Biochemist: Which surface does this 69-residue minibinder cover on its target, a DUF7344 domain-containing protein from Natrarchaeobius?

The target sequence is MNDRSVSVSELREADLDHSVEELLRLFSDPSVRATIRWLYERPDTTIDELASVIVAEQAADEATIATESEYERERIRLHHVVLPRLDDHDMITYEYDSGTVTETDIHEAIRSFLGVDTDERPS

The starting binder is SNLPRYVAYLEPGSVRLNAIEDGEFRRYIYEIKDGELFVREEDEPEFEKIKLEDLPEALQKVIKEAANQ

Backbone model:
């Protein structure tokens, strides 16, 4: 069962550095959510791994295999949009030269809201 | 939740496959030689002969596409 409205209250109560409205806008991006989800398992990762996971999951949902073109398009978007936004919100550190992505400060309330703990993971 | 998670990189007669299994990446190279299909892991030197029909349908389509390039 999805407790999103209850989790919004928890998000608001968590004394975060960002407004709830700002966070909801950020989390409207599926690639942002997928990145936070992957970081729960892999707090040190790379843009290449993220692009692969994101496009592979999207393709699997459609019973297909992700193509190189889809991977490259996602990598470009991660580089220019998604990862800079997460870095600007202090949730990750994105090192452009190496492509490394490290979880910095993702509050427990954010993970609960996005359902990325073990109870919400696909199985 | 058991759906394969793959990214395929096609070359004429070959497919490099990044598979995400249980949060881990495994990389496979499929090659088509003289009408026969072979696979190895990227870090392993030995190819193994396999049957195309034993693979998931989506992967069969990708391999057939590479064979036609």
């Amino acid at each position: 069962m999805n407790d999103r409205s209850v989790s919004v209250s928890e998000l608001r109560e968590a004394d975060l550095d960002h407004s709830v409205e700002e966070l909801l806008r950020l989390f409207s991006d599926p690639s942002v959510r997928a990145t936070i989800r992957w970081l729960y398992e892999r707090p040190d990762t790379t843009i290449d791994e993220l692009a692969s996971v994101i496009v592979a999951e999207q393709a699997a949902d459609e019973a297909t295999i992700a193509t190189e073109s889809e991977y490259e398009r996602e990598r470009i978007r991660l580089h220019h949009v998604v990862l800079p936004r997460l870095d600007d919100h202090d949730m990750i550190t994105y090192e452009y030269d190496s492509g490394t992505v490290t979880e910095t400060d993702i509050h427990e309330a954010i993970r609960s809201f996005l359902g990325v703990d073990t109870d919400e993971r696909p199985s | 939740s058991n759906l394969p998670r793959y990214v395929a990189y096609l070359e004429p007669g070959s497919v490099r496959l990044n598979a995400i299994e249980d949060g881990e990446f495994r990389r496979y190279i499929y090659e088509i030689k003289d009408g026969e299909l072979f696979v190895r892991e990227e870090d392993e030197p030995e190819f193994e002969k396999i049957k195309l029909e034993d693979l998931p349908e989506a992967l069969q389509k990708v391999i057939k596409e590479a064979a036609n390039q």

Structural biologist: It covers a helical face and an adjoining loop. The binder's first strand pairs with the backbone of target A66 and E68, while its helix rests against target I65. Binder I20 and F25 together cover a patch formed by target W38, E49, S52 and V53. All the structures and binding effects here are computed, not measured.

Biochemist: What does the first trial, V62L in the binder's helix, do?

Structural biologist: The predicted effect is strongly negative. V62 sits against target I65, and with leucine there is no reliable model of the complex. Both side chains are hydrophobic, so leucine's extra bulk may be the problem.

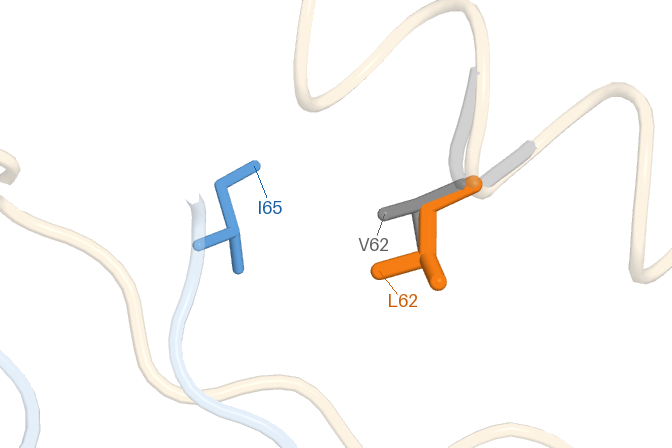
V62L near target I65, overlaid on the earlier design's pose, with the old side chain gray, the new one orange and the target residue blue. In every panel, a dashed line is a polar contact in that particular model; a bond that most other predictions lack is treated as absent in the text.

Biochemist: And R5V, in the first strand?

Structural biologist: It is expected to reduce affinity sharply. R5 only grazes target A56, E57 and A60, yet the valine variant cannot be placed with confidence. Such light contacts do not explain so large a loss.

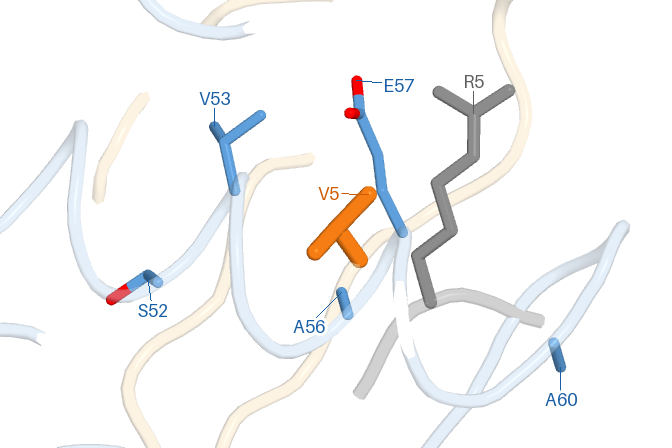
R5V with target S52, V53, A56, E57 and A60.

Biochemist: How does A8K fare, further along that strand?

Structural biologist: It gives a large predicted loss. A8 forms backbone hydrogen bonds with target A66 and E68, whereas the variant has no convincing bound arrangement. Lysine might seem suited to a nearby glutamate, but its long side chain may not fit where the backbones meet.

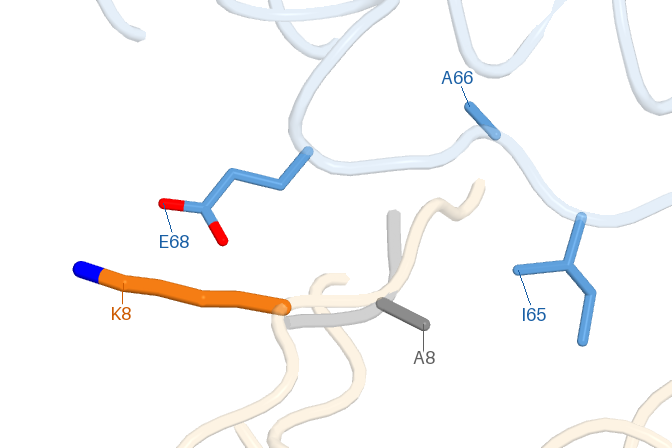
A8K overlaid on the earlier pose, with target I65, A66 and E68.

Biochemist: What about F25W, in the third strand?

Structural biologist: It badly underperforms in silico. F25 nestles against target W38, E49, S52 and V53, and tryptophan leaves the binder's placement uncertain. This patch probably accommodates a single ring better than the wider indole.

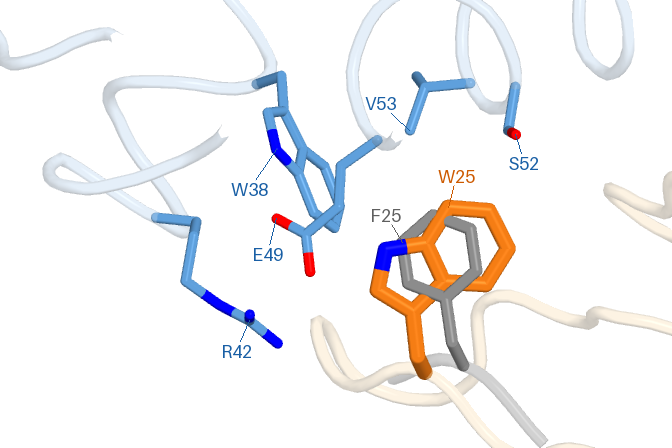
F25W among target W38, R42, E49, S52 and V53.

Biochemist: What happens with I50V, in a binder loop?

Structural biologist: The predicted effect is positive, and I50V enters the working design. Neither residue keeps steady contact with the target, so the interface offers no explanation. Removing a methyl group might adjust the binder's own packing.

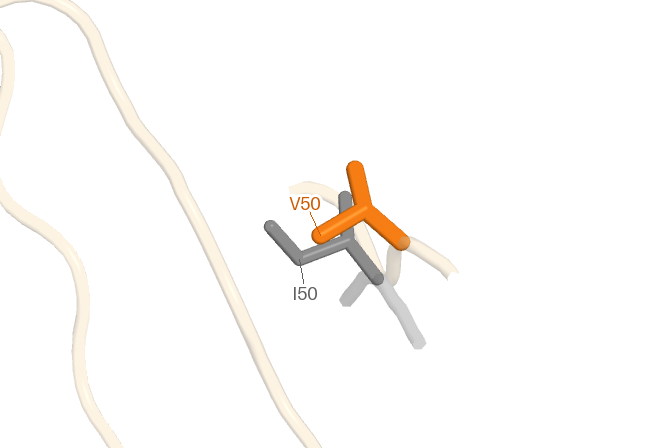
I50V, with no target residue near enough to draw.

Biochemist: And L37V, in the fourth strand?

Structural biologist: Predicted binding is essentially unchanged, so L37 stays. Neither leucine nor the shorter valine engages the target consistently.

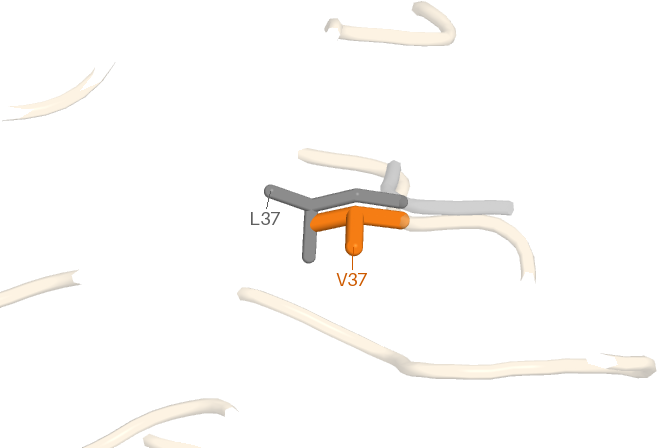
L37V, with no target residue within drawing range.

Biochemist: Back in the helix, what does V62I do?

Structural biologist: A steep drop in affinity is expected. Valine's contact with target I65 gives way to an unreliable complex. Isoleucine preserves valine's branching near the backbone but, like leucine, adds a carbon, which suggests that size is the limitation.

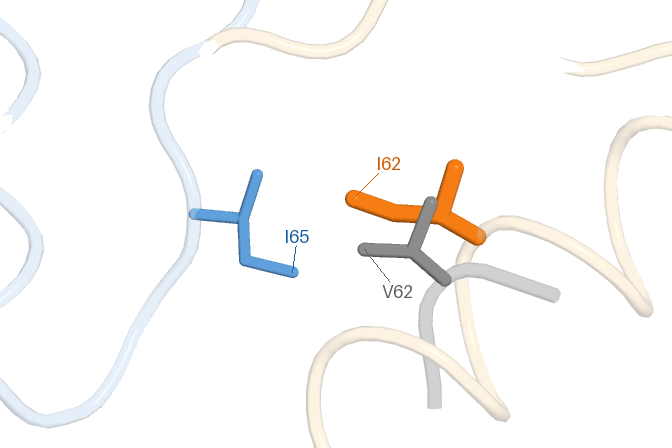
V62I beside target I65.

Biochemist: How about Y9N, in the first strand?

Structural biologist: That brings a large predicted loss. Y9 lies against target E68, and with asparagine no dependable binding mode emerges. A short polar amide probably cannot replace the ring's broad packing surface.

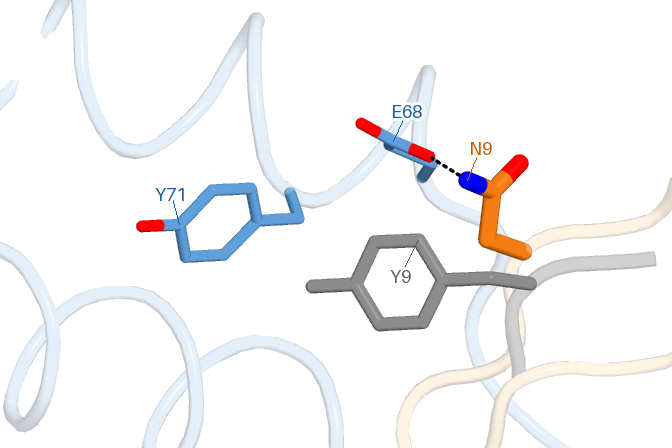
Y9N with target E68 and Y71.

Biochemist: What comes of L59H, in the helix?

Structural biologist: It underperforms by a wide margin in silico. L59 makes a hydrophobic contact with target I65, while the histidine variant has no trustworthy placement. A polar imidazole is plausibly a poor partner for that hydrocarbon side chain.

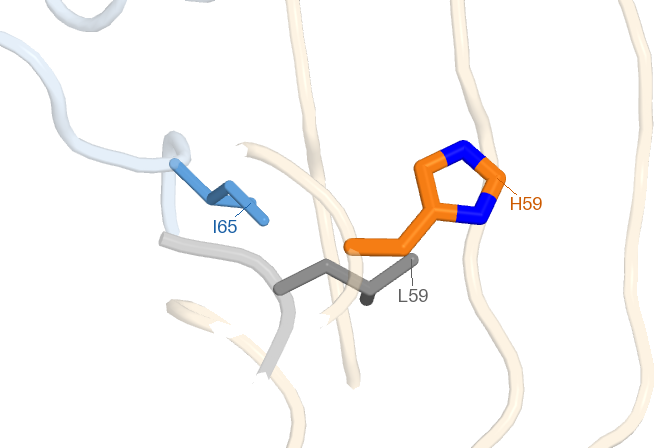
L59H overlaid on the earlier pose, beside target I65.

Biochemist: And the neighbouring substitution, A58Y?

Structural biologist: Its predicted effect is strongly negative. In the working design, A58 touches target T64 and I65, but tyrosine puts the whole complex in doubt. The binder's helix may approach the target loop too closely to admit a ring.

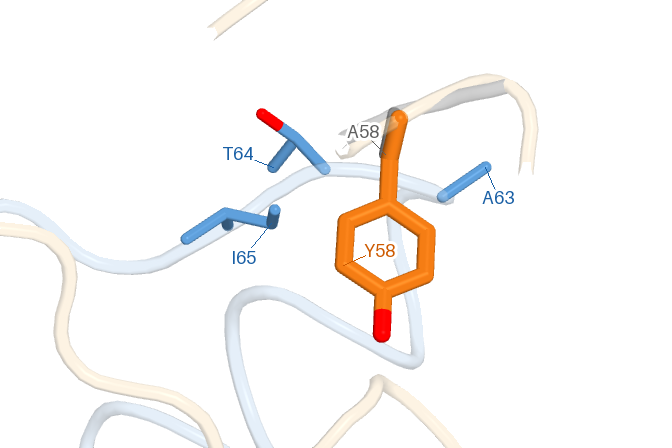
A58Y overlaid on the earlier pose, with target A63, T64 and I65.

Biochemist: Returning to the first strand, what does R5A do?

Structural biologist: It is expected to enhance affinity greatly, and joins I50V in the working design. Just before this substitution, R5 lies against target A56 and E57 and forms a salt bridge with the latter. A5 instead makes a backbone hydrogen bond with target A66.

The neighbours rearrange too. Binder N2 now touches target A60 and A63 and hydrogen bonds to the A60 backbone, while binder L3 loses its contact with A60. Binder Y6 gives up both its packing against target I65 and its backbone bond to A66. Since valine fares so poorly here, removing arginine is unlikely to be the whole explanation. Alanine's small size may let the strand settle against the target.

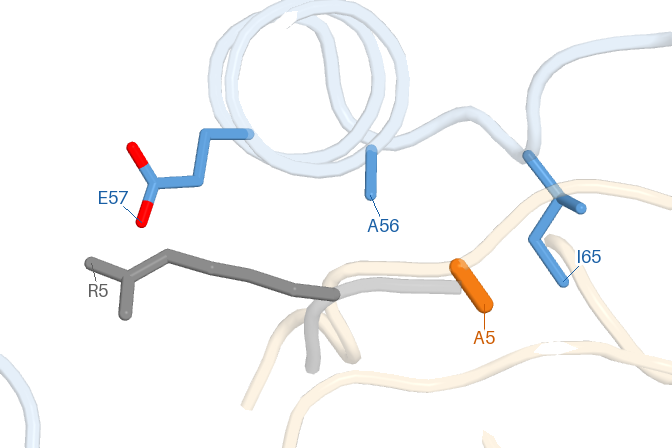
R5A with target A56, E57 and I65.

Biochemist: What is the effect of V39T, in the fourth strand?

Structural biologist: It is a predicted loss, so V39 remains. Neither side chain has a lasting target contact, and although binder V7 gains one with target I65, that does not explain the decline. The added hydroxyl might affect the binder's own structure.

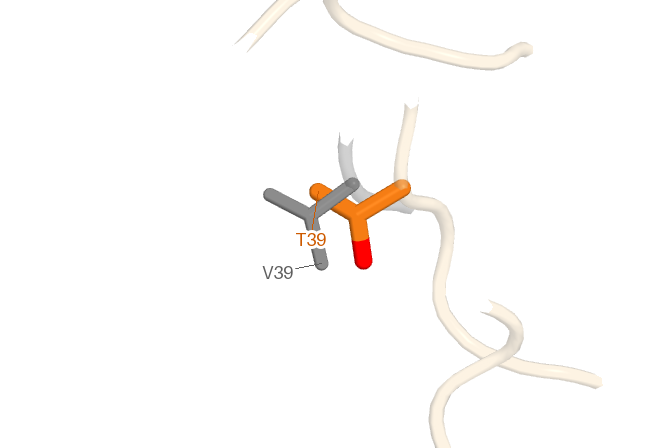
V39T, with no target residue close enough to show.

Biochemist: How does Y9F compare with the working design?

Structural biologist: It outperforms it in silico and is kept alongside R5A and I50V. By now Y9 only brushes target E68, whereas F9 rests against both E68 and Y71 of the target. Removing the hydroxyl may let the ring seat more snugly.

The binder also shifts. Its A5 now packs against target A56 and E57, and its Y6 regains target I65, while its N2 lets go of target A60 and A63. The benefit may therefore extend beyond the ring itself.

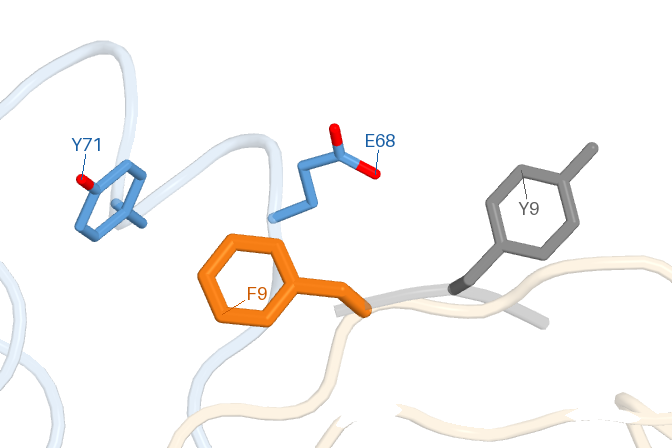
Y9F with target E68 and Y71.

Biochemist: What about S14M, in the second strand?

Structural biologist: The predicted effect is neutral, and S14 is retained. Serine has no stable contact with the target, and the longer, more hydrophobic methionine gains none.

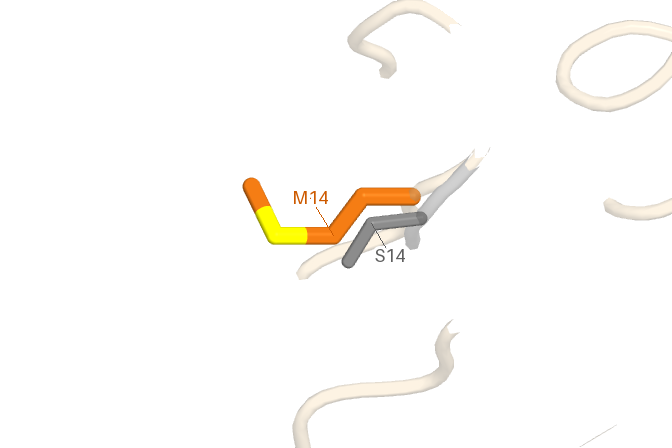
S14M, with no target residue near enough to draw.

Biochemist: And V7W, in the first strand?

Structural biologist: It is expected to reduce affinity severely. V7 fits against target S52, V55 and A66, and with tryptophan the binder finds no convincing position. The bulky indole probably crowds this spot between the target's helix and loop.

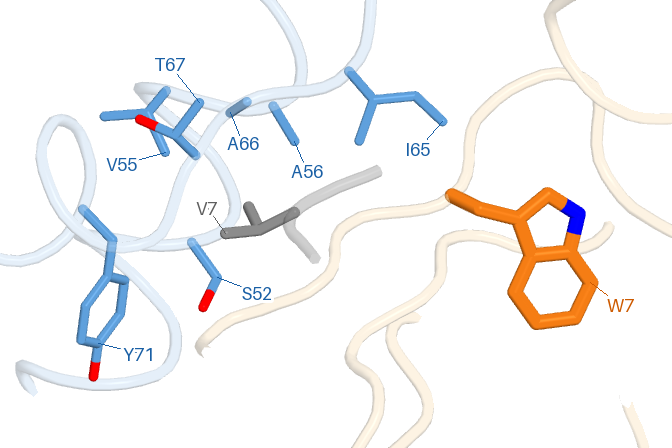
V7W overlaid on the earlier pose, with target S52, V55, A56, I65, A66, T67 and Y71.

Biochemist: What does V39T do now that the binder carries F9?

Structural biologist: This time it makes little difference in silico, and it is not adopted. Again, neither residue holds a target contact. The earlier penalty may depend on the surrounding design, though the contacts do not show why.

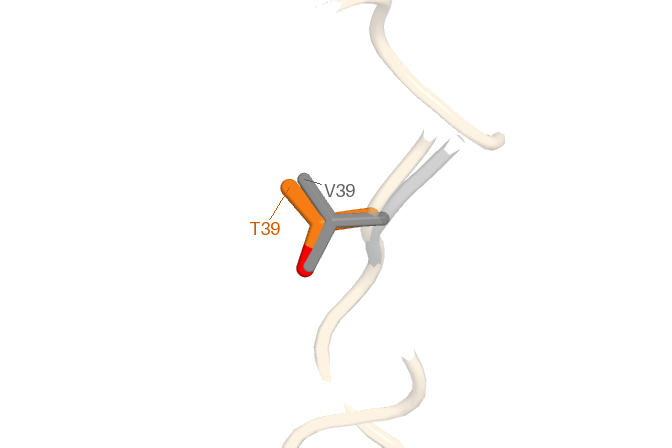
V39T, with no target residue within drawing range.

Biochemist: And L37V on this same working design?

Structural biologist: Expected affinity stays about level, so leucine is kept. As before, neither side chain makes steady contact with the target.

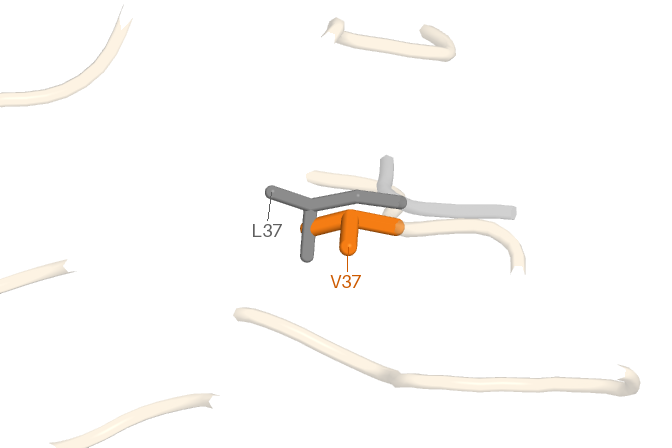
L37V, with no target residue close enough to show.

Biochemist: What follows from F9Q, in the first strand?

Structural biologist: A large predicted loss follows, and F9 stays. Glutamine still lies against target E68 but loses target Y71. Binder A5 also parts from target E57, and binder V7 from target V55. Together with the asparagine result, this suggests that an aromatic ring here helps seat the whole strand.

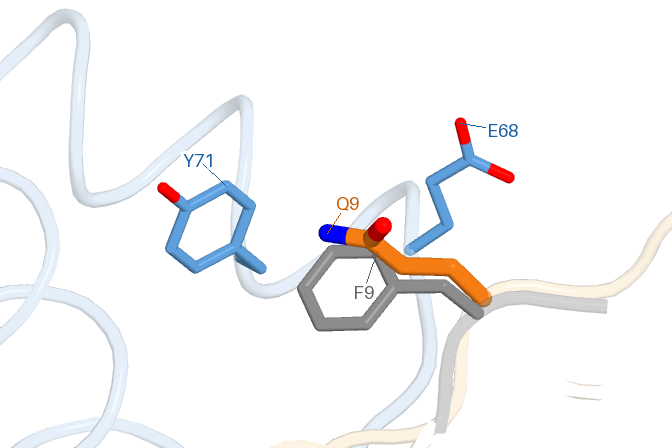
F9Q with target E68 and Y71.

Biochemist: Which design comes out best overall?

Structural biologist: The one carrying R5A+Y9F+I50V, which far outperforms the starting binder in silico and has a confidently modelled interface.

Its sequence is SNLPAYVAFLEPGSVRLNAIEDGEFRRYIYEIKDGELFVREEDEPEFEKVKLEDLPEALQKVIKEAANQ

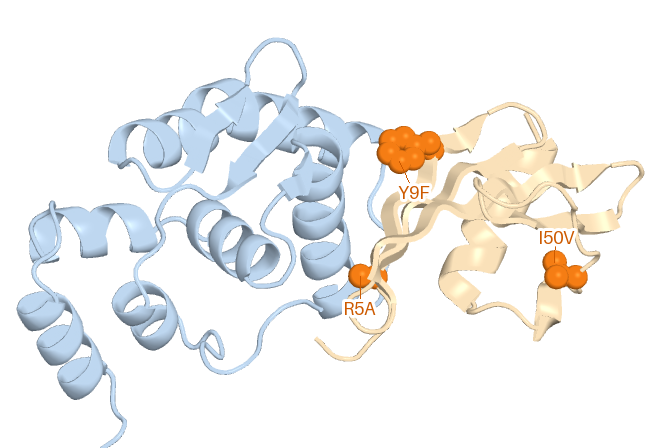
The whole final complex, with the target pale blue, the binder pale orange and the side chains that differ from the start as orange spheres.

Biochemist: So what does this target want from a binder?

Structural biologist: The predictions favor a closely fitted first strand, with binder Y6 and A8 pairing with the target backbone at A66 and E68. Along that strand they favor alanine at positions 5 and 8, a compact valine at 7, and phenylalanine at 9 against target E68 and Y71.

On the target's helical face, binder F25 covers W38, E49 and S52, and binder I20 meets V53. Binder N18 and the backbone of G23 add hydrogen bonds to target S52 and R42, respectively, though positions 18, 20 and 23 are untested. Around target I65, the binder's helix does best with a small A58 and a hydrophobic L59, plus valine at 62, even though V62 is not among the final contacts. Away from the interface, valine is favored at binder position 50, for unclear reasons.

The predictions argue against extra bulk at binder positions 7, 8, 25, 58 and 62, valine at 5, histidine at 59, and polar amides at 9. Close fit and backbone pairing appear to count for more here than offering positive charges to the target's glutamates.